# Reading the interface between a minibinder and a Streptomyces GIY-YIG protein

The target was a GIY-YIG nuclease family protein from Streptomyces, or possibly one domain of it: MLRWNSAVSRAVVDLLGDDLTITDPQVRPLQPRIPERLHHVGLYIALGVTYEILYVGMTERMHTAFATGDRLREHLTEQNKRDRWESVVELPLREDLERRQVARLETRVGVLLGRPGGHRPRKSHV

The starting design was a minibinder of 93 residues: MIILLYPPVETKYGPIEWAVKYDDGRLMISASGFKNISKEKRKEFIKKVVEIMKKYKNAYILEWDNSSNFNMEAEEKDIPKIAKKFLKLLEEL

The site had a helical part and an extended part. The target's helices presented hydrophobic Val8, Leu15, Val111 and Leu112, along with positively charged Arg104 and Arg108, to the binder's strands. The target chain then ran through a loop rich in glycine and proline, from Gly114 to Pro121, into a short strand ending just before Val126. The binder's fifth strand paired with this tail through backbone hydrogen bonds.

All structures and changes in binding described here were computed, not measured at the bench. Each variant was built on the best design so far, the incumbent, and compared with it.

## The paired strand and its neighbouring loop

Glu63Asp shortened a side chain in the binder's fifth strand, where the glutamate made a backbone hydrogen bond and a salt bridge with target Arg122. The replacement was predicted to be neutral and was not kept. Aspartate preserved the backbone bond but lost the salt bridge, suggesting that this charge pair contributed little.

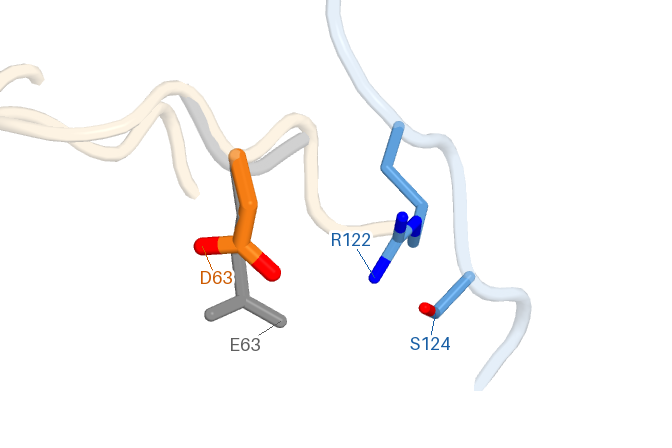
Glu63Asp beside target Arg122 and Ser124, with the old side chain in gray, the new one in orange and target residues in blue. Each close-up shows one of several predicted models, with close polar atoms joined by dashes; the text counts only contacts that most of the models share.

Trp64Tyr changed the next binder residue, whose indole lay against target Pro116, His119 and Pro121 and formed a hydrogen bond with the His119 backbone. Predicted affinity was lower, so tryptophan stayed. Tyrosine made a hydrogen bond to target Arg115 and touched Pro116, Gly118 and Pro121, while binder Glu63 gained packing against target Arg122. These additions apparently could not compensate for a smaller aromatic surface.

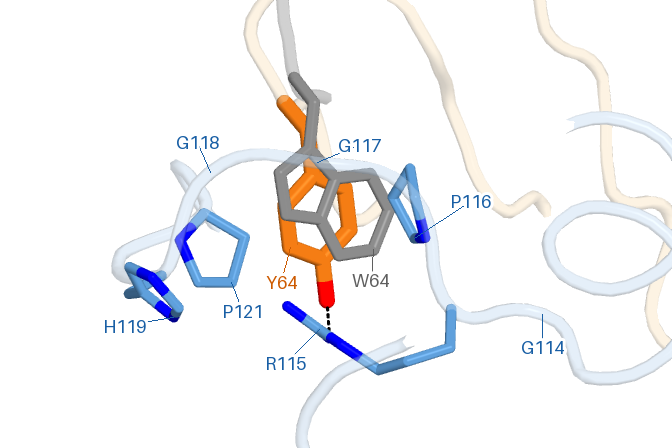
Trp64Tyr against the target loop, including Arg115, Pro116, His119 and Pro121.

## The helical face and the loop beside it

In the binder's first strand, Ile3Leu altered a residue resting on target Val8 and Leu112. The result was a predicted gain, and this variant became the incumbent. Leucine only grazed target Ala11 and Leu112, so the contacts did not explain the improvement.

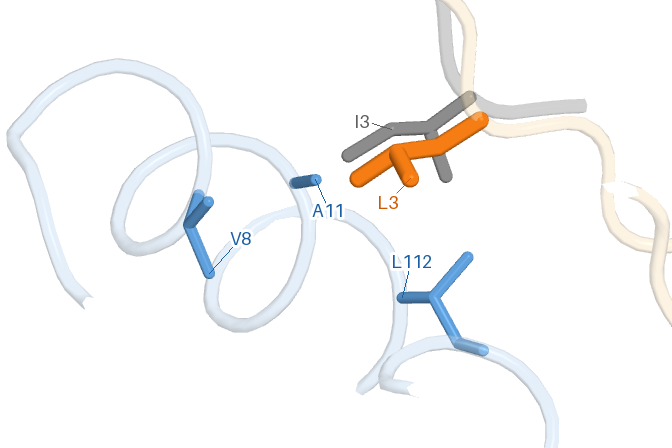
Ile3Leu near target Val8, Ala11 and Leu112.

Trp64Tyr was then tried on the new incumbent, in which the tryptophan touched target Pro116, Gly117 and Pro121. The variant was again expected to be a weaker binder and was set aside. Tyrosine met target Pro116, His119 and Pro121. This incumbent lacked the hydrogen bond to His119, so tryptophan's advantage probably owed something to its broad rings, which suit packing against proline.

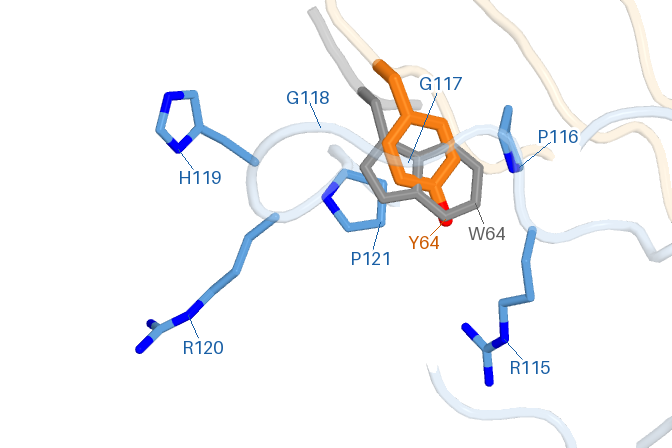
Trp64Tyr among target Pro116, Gly117, His119 and Pro121.

Ser30Asn enlarged a small residue in the binder's fourth strand that sat against target Val111. It was predicted to be deleterious, and serine was retained. Asparagine bonded to the Val111 backbone and reached target Gly114, but binder Asn69 lost its hydrogen bond to that glycine, and binder Met1 lost contact with target Val8. The new local contacts may have come at the expense of the wider fit.

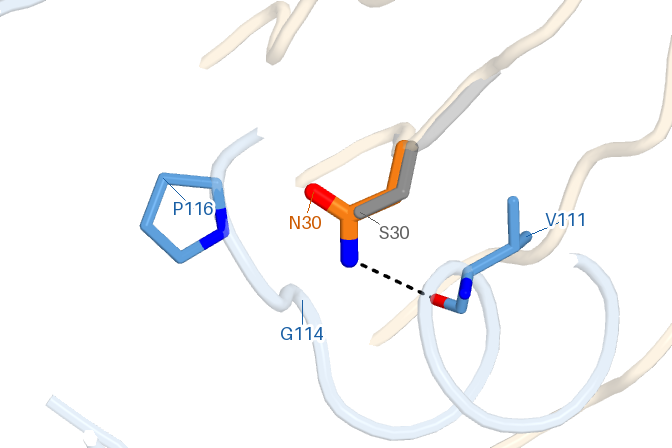
Ser30Asn with target Val111, Gly114 and Pro116.

Asn69Asp exchanged an amide for a carboxylate in the binder's sixth strand, where asparagine formed a hydrogen bond with the target's Gly114 backbone and touched Pro116. A large predicted loss ruled it out. The variant could not be placed reliably on the target, leaving its contacts unknown. One plausible cause was that an aspartate side chain, despite its similar shape, cannot donate a hydrogen bond to a backbone carbonyl.

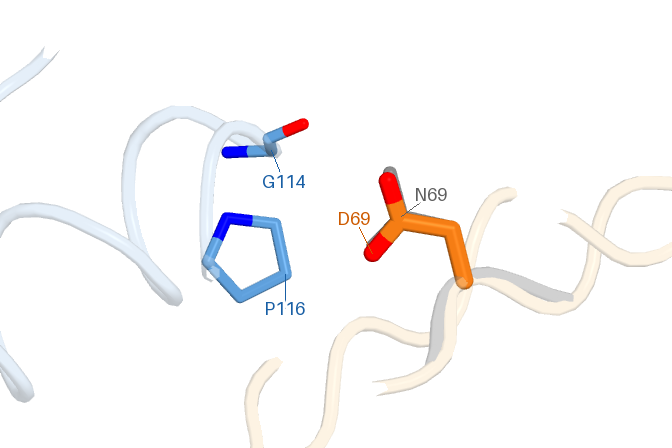
Asn69Asp, with the variant laid onto the earlier design's pose beside target Gly114 and Pro116.

Trp64Thr put a small polar side chain in place of the indole that contacted target Pro116, Gly117 and Pro121. It was expected to reduce affinity sharply and was discarded. Threonine bonded to the Pro116 backbone but packed only against Pro121, and binder Asn69 lost its hydrogen bond to target Gly114. Threonine was probably too short to support the loop as the rings had.

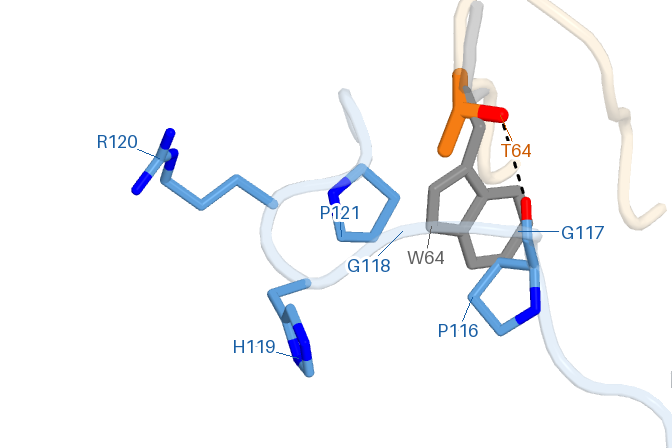
Trp64Thr facing the target loop from Pro116 to Pro121.

## Side chains along the fifth strand

Glu63Tyr introduced an aromatic ring where the incumbent's glutamate made only a backbone hydrogen bond with target Arg122. Predicted affinity was higher, and Tyr63 was carried forward with Leu3. Tyrosine kept the backbone bond and lay against target Arg122 and Ser124, while binder Lys21 gained contact with target Gly114. The ring likely added packing across the paired strands that neither acidic residue had supplied.

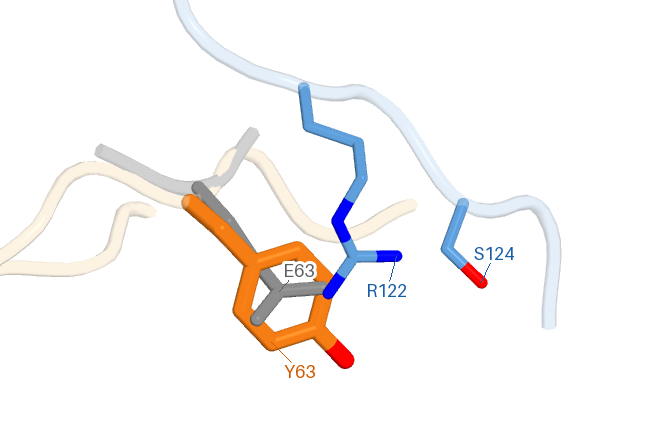
Glu63Tyr alongside target Arg122 and Ser124.

Leu62Glu placed a negative charge where the binder's leucine touched target Pro121 and Lys123. This replacement was predicted to be beneficial and joined the incumbent. Glutamate retained only the Pro121 contact, and binder Lys21 gained packing against target Leu112. No salt bridge appeared, so the contacts offered no clear explanation, although general attraction to the target's basic tail may have helped.

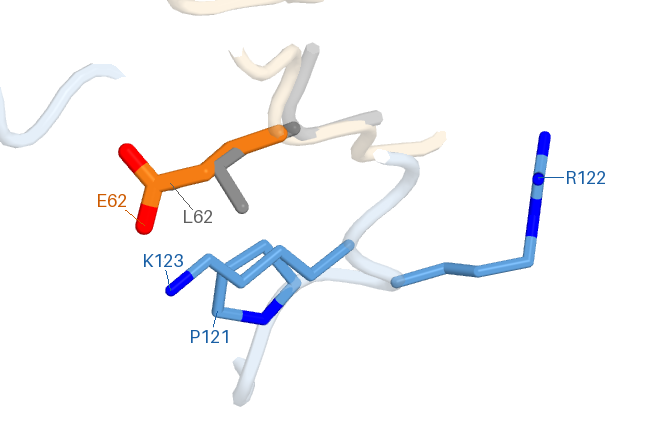
Leu62Glu next to target Pro121, Arg122 and Lys123.

Trp64Val substituted a compact hydrophobic residue for the tryptophan, which now touched target Pro116, Gly117, His119 and Pro121 and bonded to the His119 backbone. The variant was expected to be a much weaker binder and was dropped. Valine lost the hydrogen bond and the Pro116 contact, and binder Asn69 also parted from that proline. Since valine and threonine both fared worse than tyrosine, the position seemed to reward a large, flat side chain more than hydrophobicity alone.

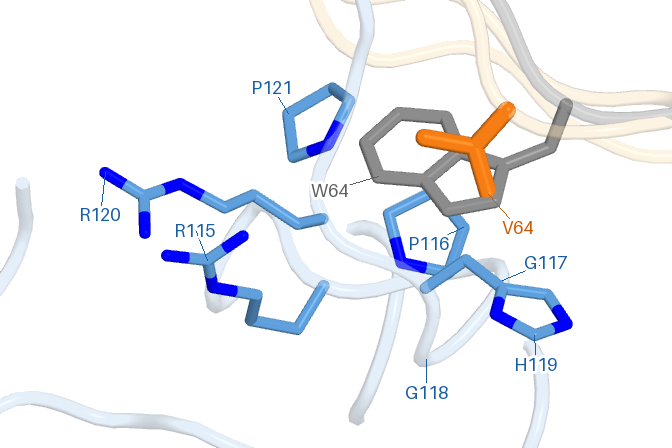
Trp64Val within reach of target Pro116, Gly117, His119 and Pro121.

## The end of the target helix

Ala31Leu added bulk in the binder's fourth strand, at a residue that only brushed target Val111. Predicted affinity was essentially unchanged, and alanine stayed. Leucine made only glancing contact with target Pro116, while binder Glu17 lost its packing against target Arg108. The position was probably too marginal to the interface for the extra carbons to help.

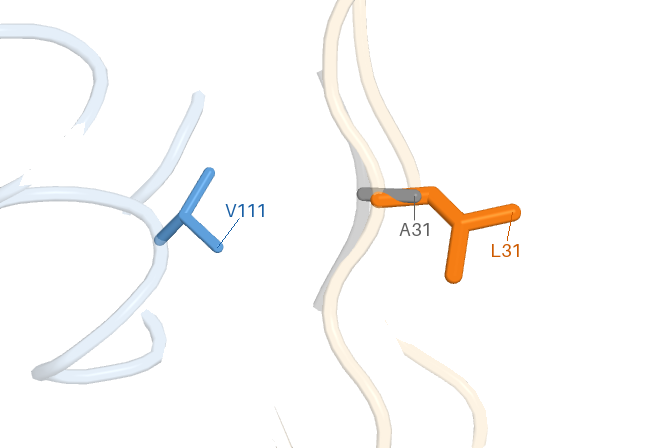
Ala31Leu shown with target Val111.

Asn69Trp placed an indole where the binder's amide bonded to the target's Gly114 backbone and rested against Pro116. It was predicted to be strongly deleterious and was not adopted. Tryptophan touched target Gly114, Arg115 and Pro116 but made no hydrogen bond. Elsewhere, binder Tyr63 gained contact with target Ser124, and binder Lys21 lost contact with target Leu112. Together with the aspartate result, this suggested that the amide's hydrogen bond mattered more than added surface.

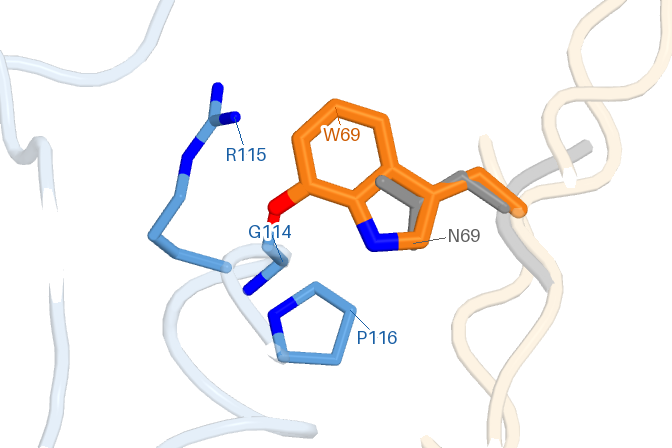
Asn69Trp beside target Gly114, Arg115 and Pro116.

Ser30Trp brought the same large side chain to the binder position where serine met target Val111. Predicted affinity was far lower, leaving the incumbent in place. No dependable arrangement of the complex emerged. Given the milder loss with asparagine, crowding at the end of the helix was a reasonable inference.

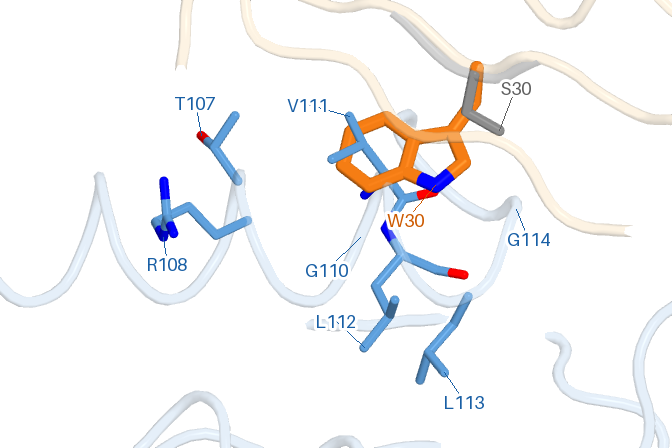
Ser30Trp, with the variant laid onto the earlier design's pose near target Thr107, Gly110, Val111 and Gly114.

## The third strand across the helical face

Glu17Arg reversed the charge of a binder residue that formed salt bridges with target Arg104 and Arg108 and lay against Thr107 and Arg108. The predicted loss was large, and glutamate remained. The binder shifted on the target, with its new arginine making a hydrogen bond to target Gln79 and a salt bridge to Asp83 while pressing close to the like charge of Arg82. Binder Met1, Leu3 and Leu5 left target Val8 and Leu15, and new contacts formed around target Glu74 and Thr77. Repulsion from Arg104 and Arg108 probably disfavored the original placement.

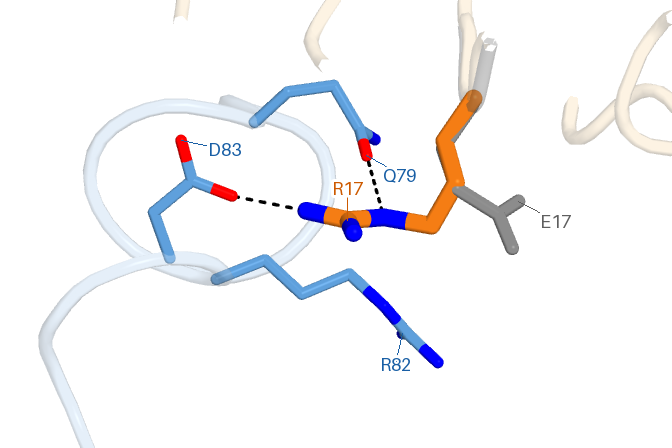
Glu17Arg, with the old binder laid onto the new pose near target Gln79, Arg82 and Asp83.

Lys21Gln removed the charge from a binder side chain that bonded to the target's Val111 backbone and touched Leu112, Leu113 and Gly114. The replacement was predicted to be neutral and was not carried forward. Glutamine touched target Leu2 instead, and binder Met28 picked up contact with target Gly114. Either the lysine's contacts were worth little or the new ones made up for them.

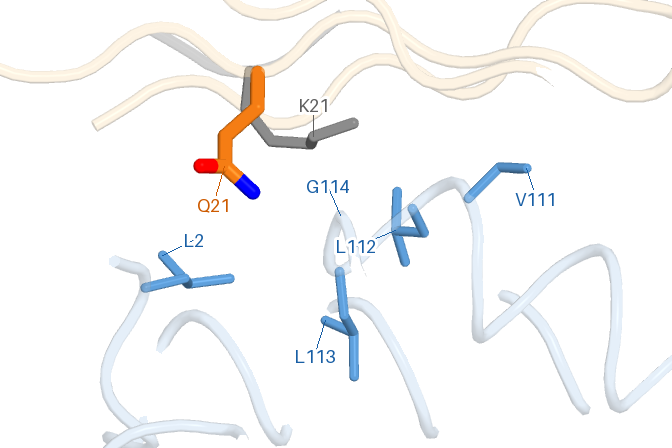
Lys21Gln with target Leu2 and the stretch from Val111 to Gly114.

Ala19Ile put a branched side chain where the binder's methyl group met target Val111. It was expected to reduce affinity greatly, so alanine was kept. The binder's placement was too uncertain for contacts to be read. As at position 30, there may have been too little room against the helix for a larger residue, even a hydrophobic one.

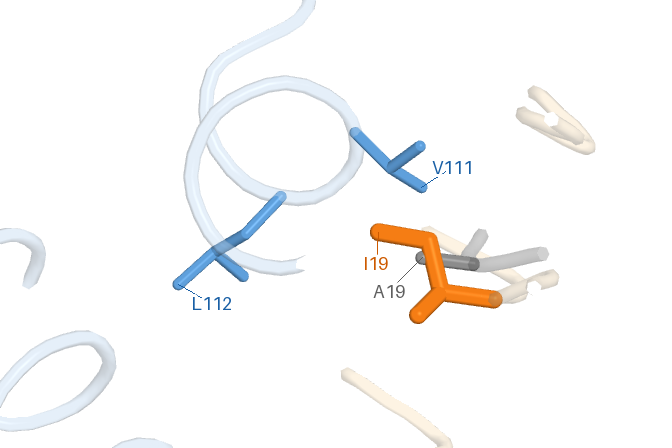
Ala19Ile opposite target Val111 and Leu112.

Glu17Asp shortened the binder's acidic side chain that paired with target Arg104 and Arg108 and packed against Thr107 and Arg108. There was no appreciable predicted gain or loss, and the incumbent stood. Aspartate gave up the packing but held the salt bridges. Set beside the arginine variant, this suggested that negative charge mattered here more than length.

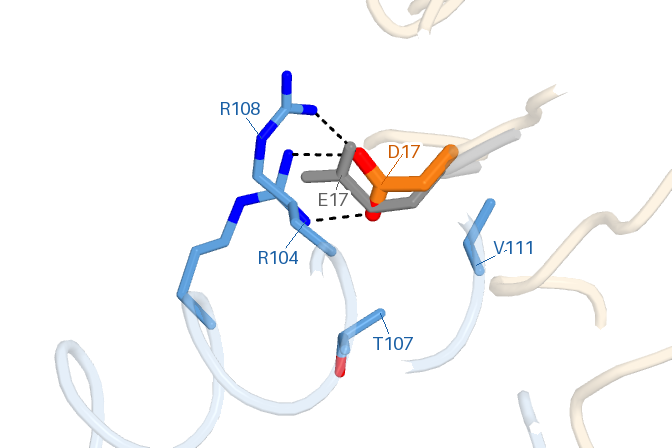
Glu17Asp near target Arg104, Thr107, Arg108 and Val111.

## The loop beside the target's terminal valine

Ala59Pro changed a binder loop residue that touched target Val126 and shared a backbone hydrogen bond with it. Predicted affinity stayed about the same, and the replacement was not kept. Proline preserved those interactions, while binder Lys54 gained contact with target Val126 and binder Tyr63 with target Ser124. Proline has no backbone NH, so the bond presumably used its carbonyl, which could explain the tolerance.

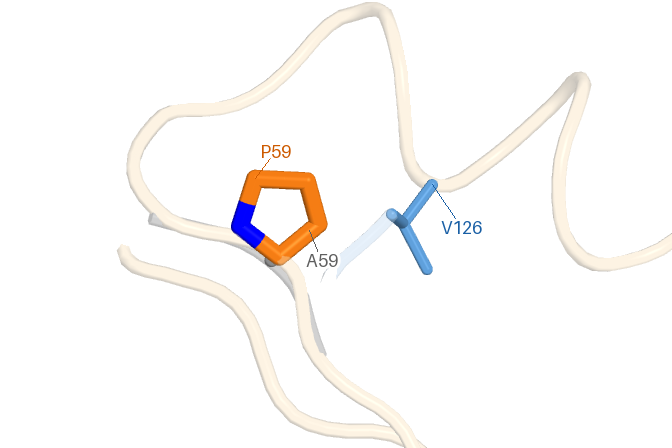
Ala59Pro next to target Val126.

## The interface as a whole

The best design combined Ile3Leu, Leu62Glu and Glu63Tyr and was expected to be a much stronger binder than the starting design. Its sequence was: MILLLYPPVETKYGPIEWAVKYDDGRLMISASGFKNISKEKRKEFIKKVVEIMKKYKNAYIEYWDNSSNFNMEAEEKDIPKIAKKFLKLLEEL

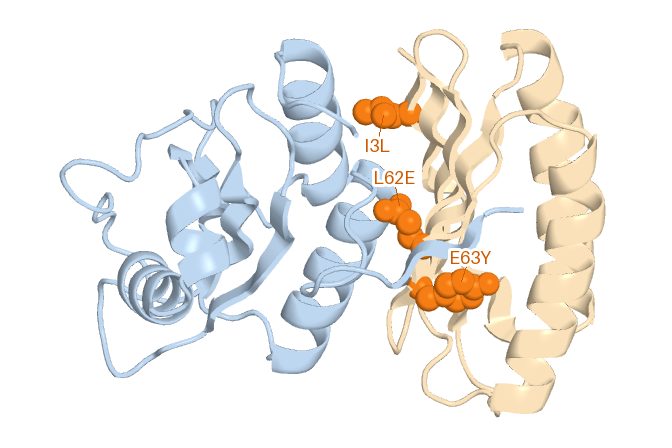
The final complex, with the target in pale blue, the binder in pale orange and side chains that differ from the start as orange spheres.

On the target's helical face, the predictions favored an acidic residue at binder position 17, either glutamate or aspartate, to meet target Arg104 and Arg108. They favored small residues, binder Ala19 and Ser30, against target Val111. Leucine was preferred to isoleucine at binder position 3, where it touched target Leu2 and Val8 in the final complex.

Along the target's loop and tail, the predictions favored the broad indole of binder Trp64 against the prolines and the amide of binder Asn69 at the target's Gly114 backbone. Binder residues 59, 61 and 63 supplied backbone pairing with the tail, and the preferred side chains on that strand included glutamate at 62 and tyrosine at 63. Binder positions 21, 31 and 59 each tolerated the one replacement tried, without benefit.

The changes to avoid, on these predictions, were a positive charge at binder position 17, added bulk at 19 or 30, a smaller side chain at 64 and loss of the amide at 69.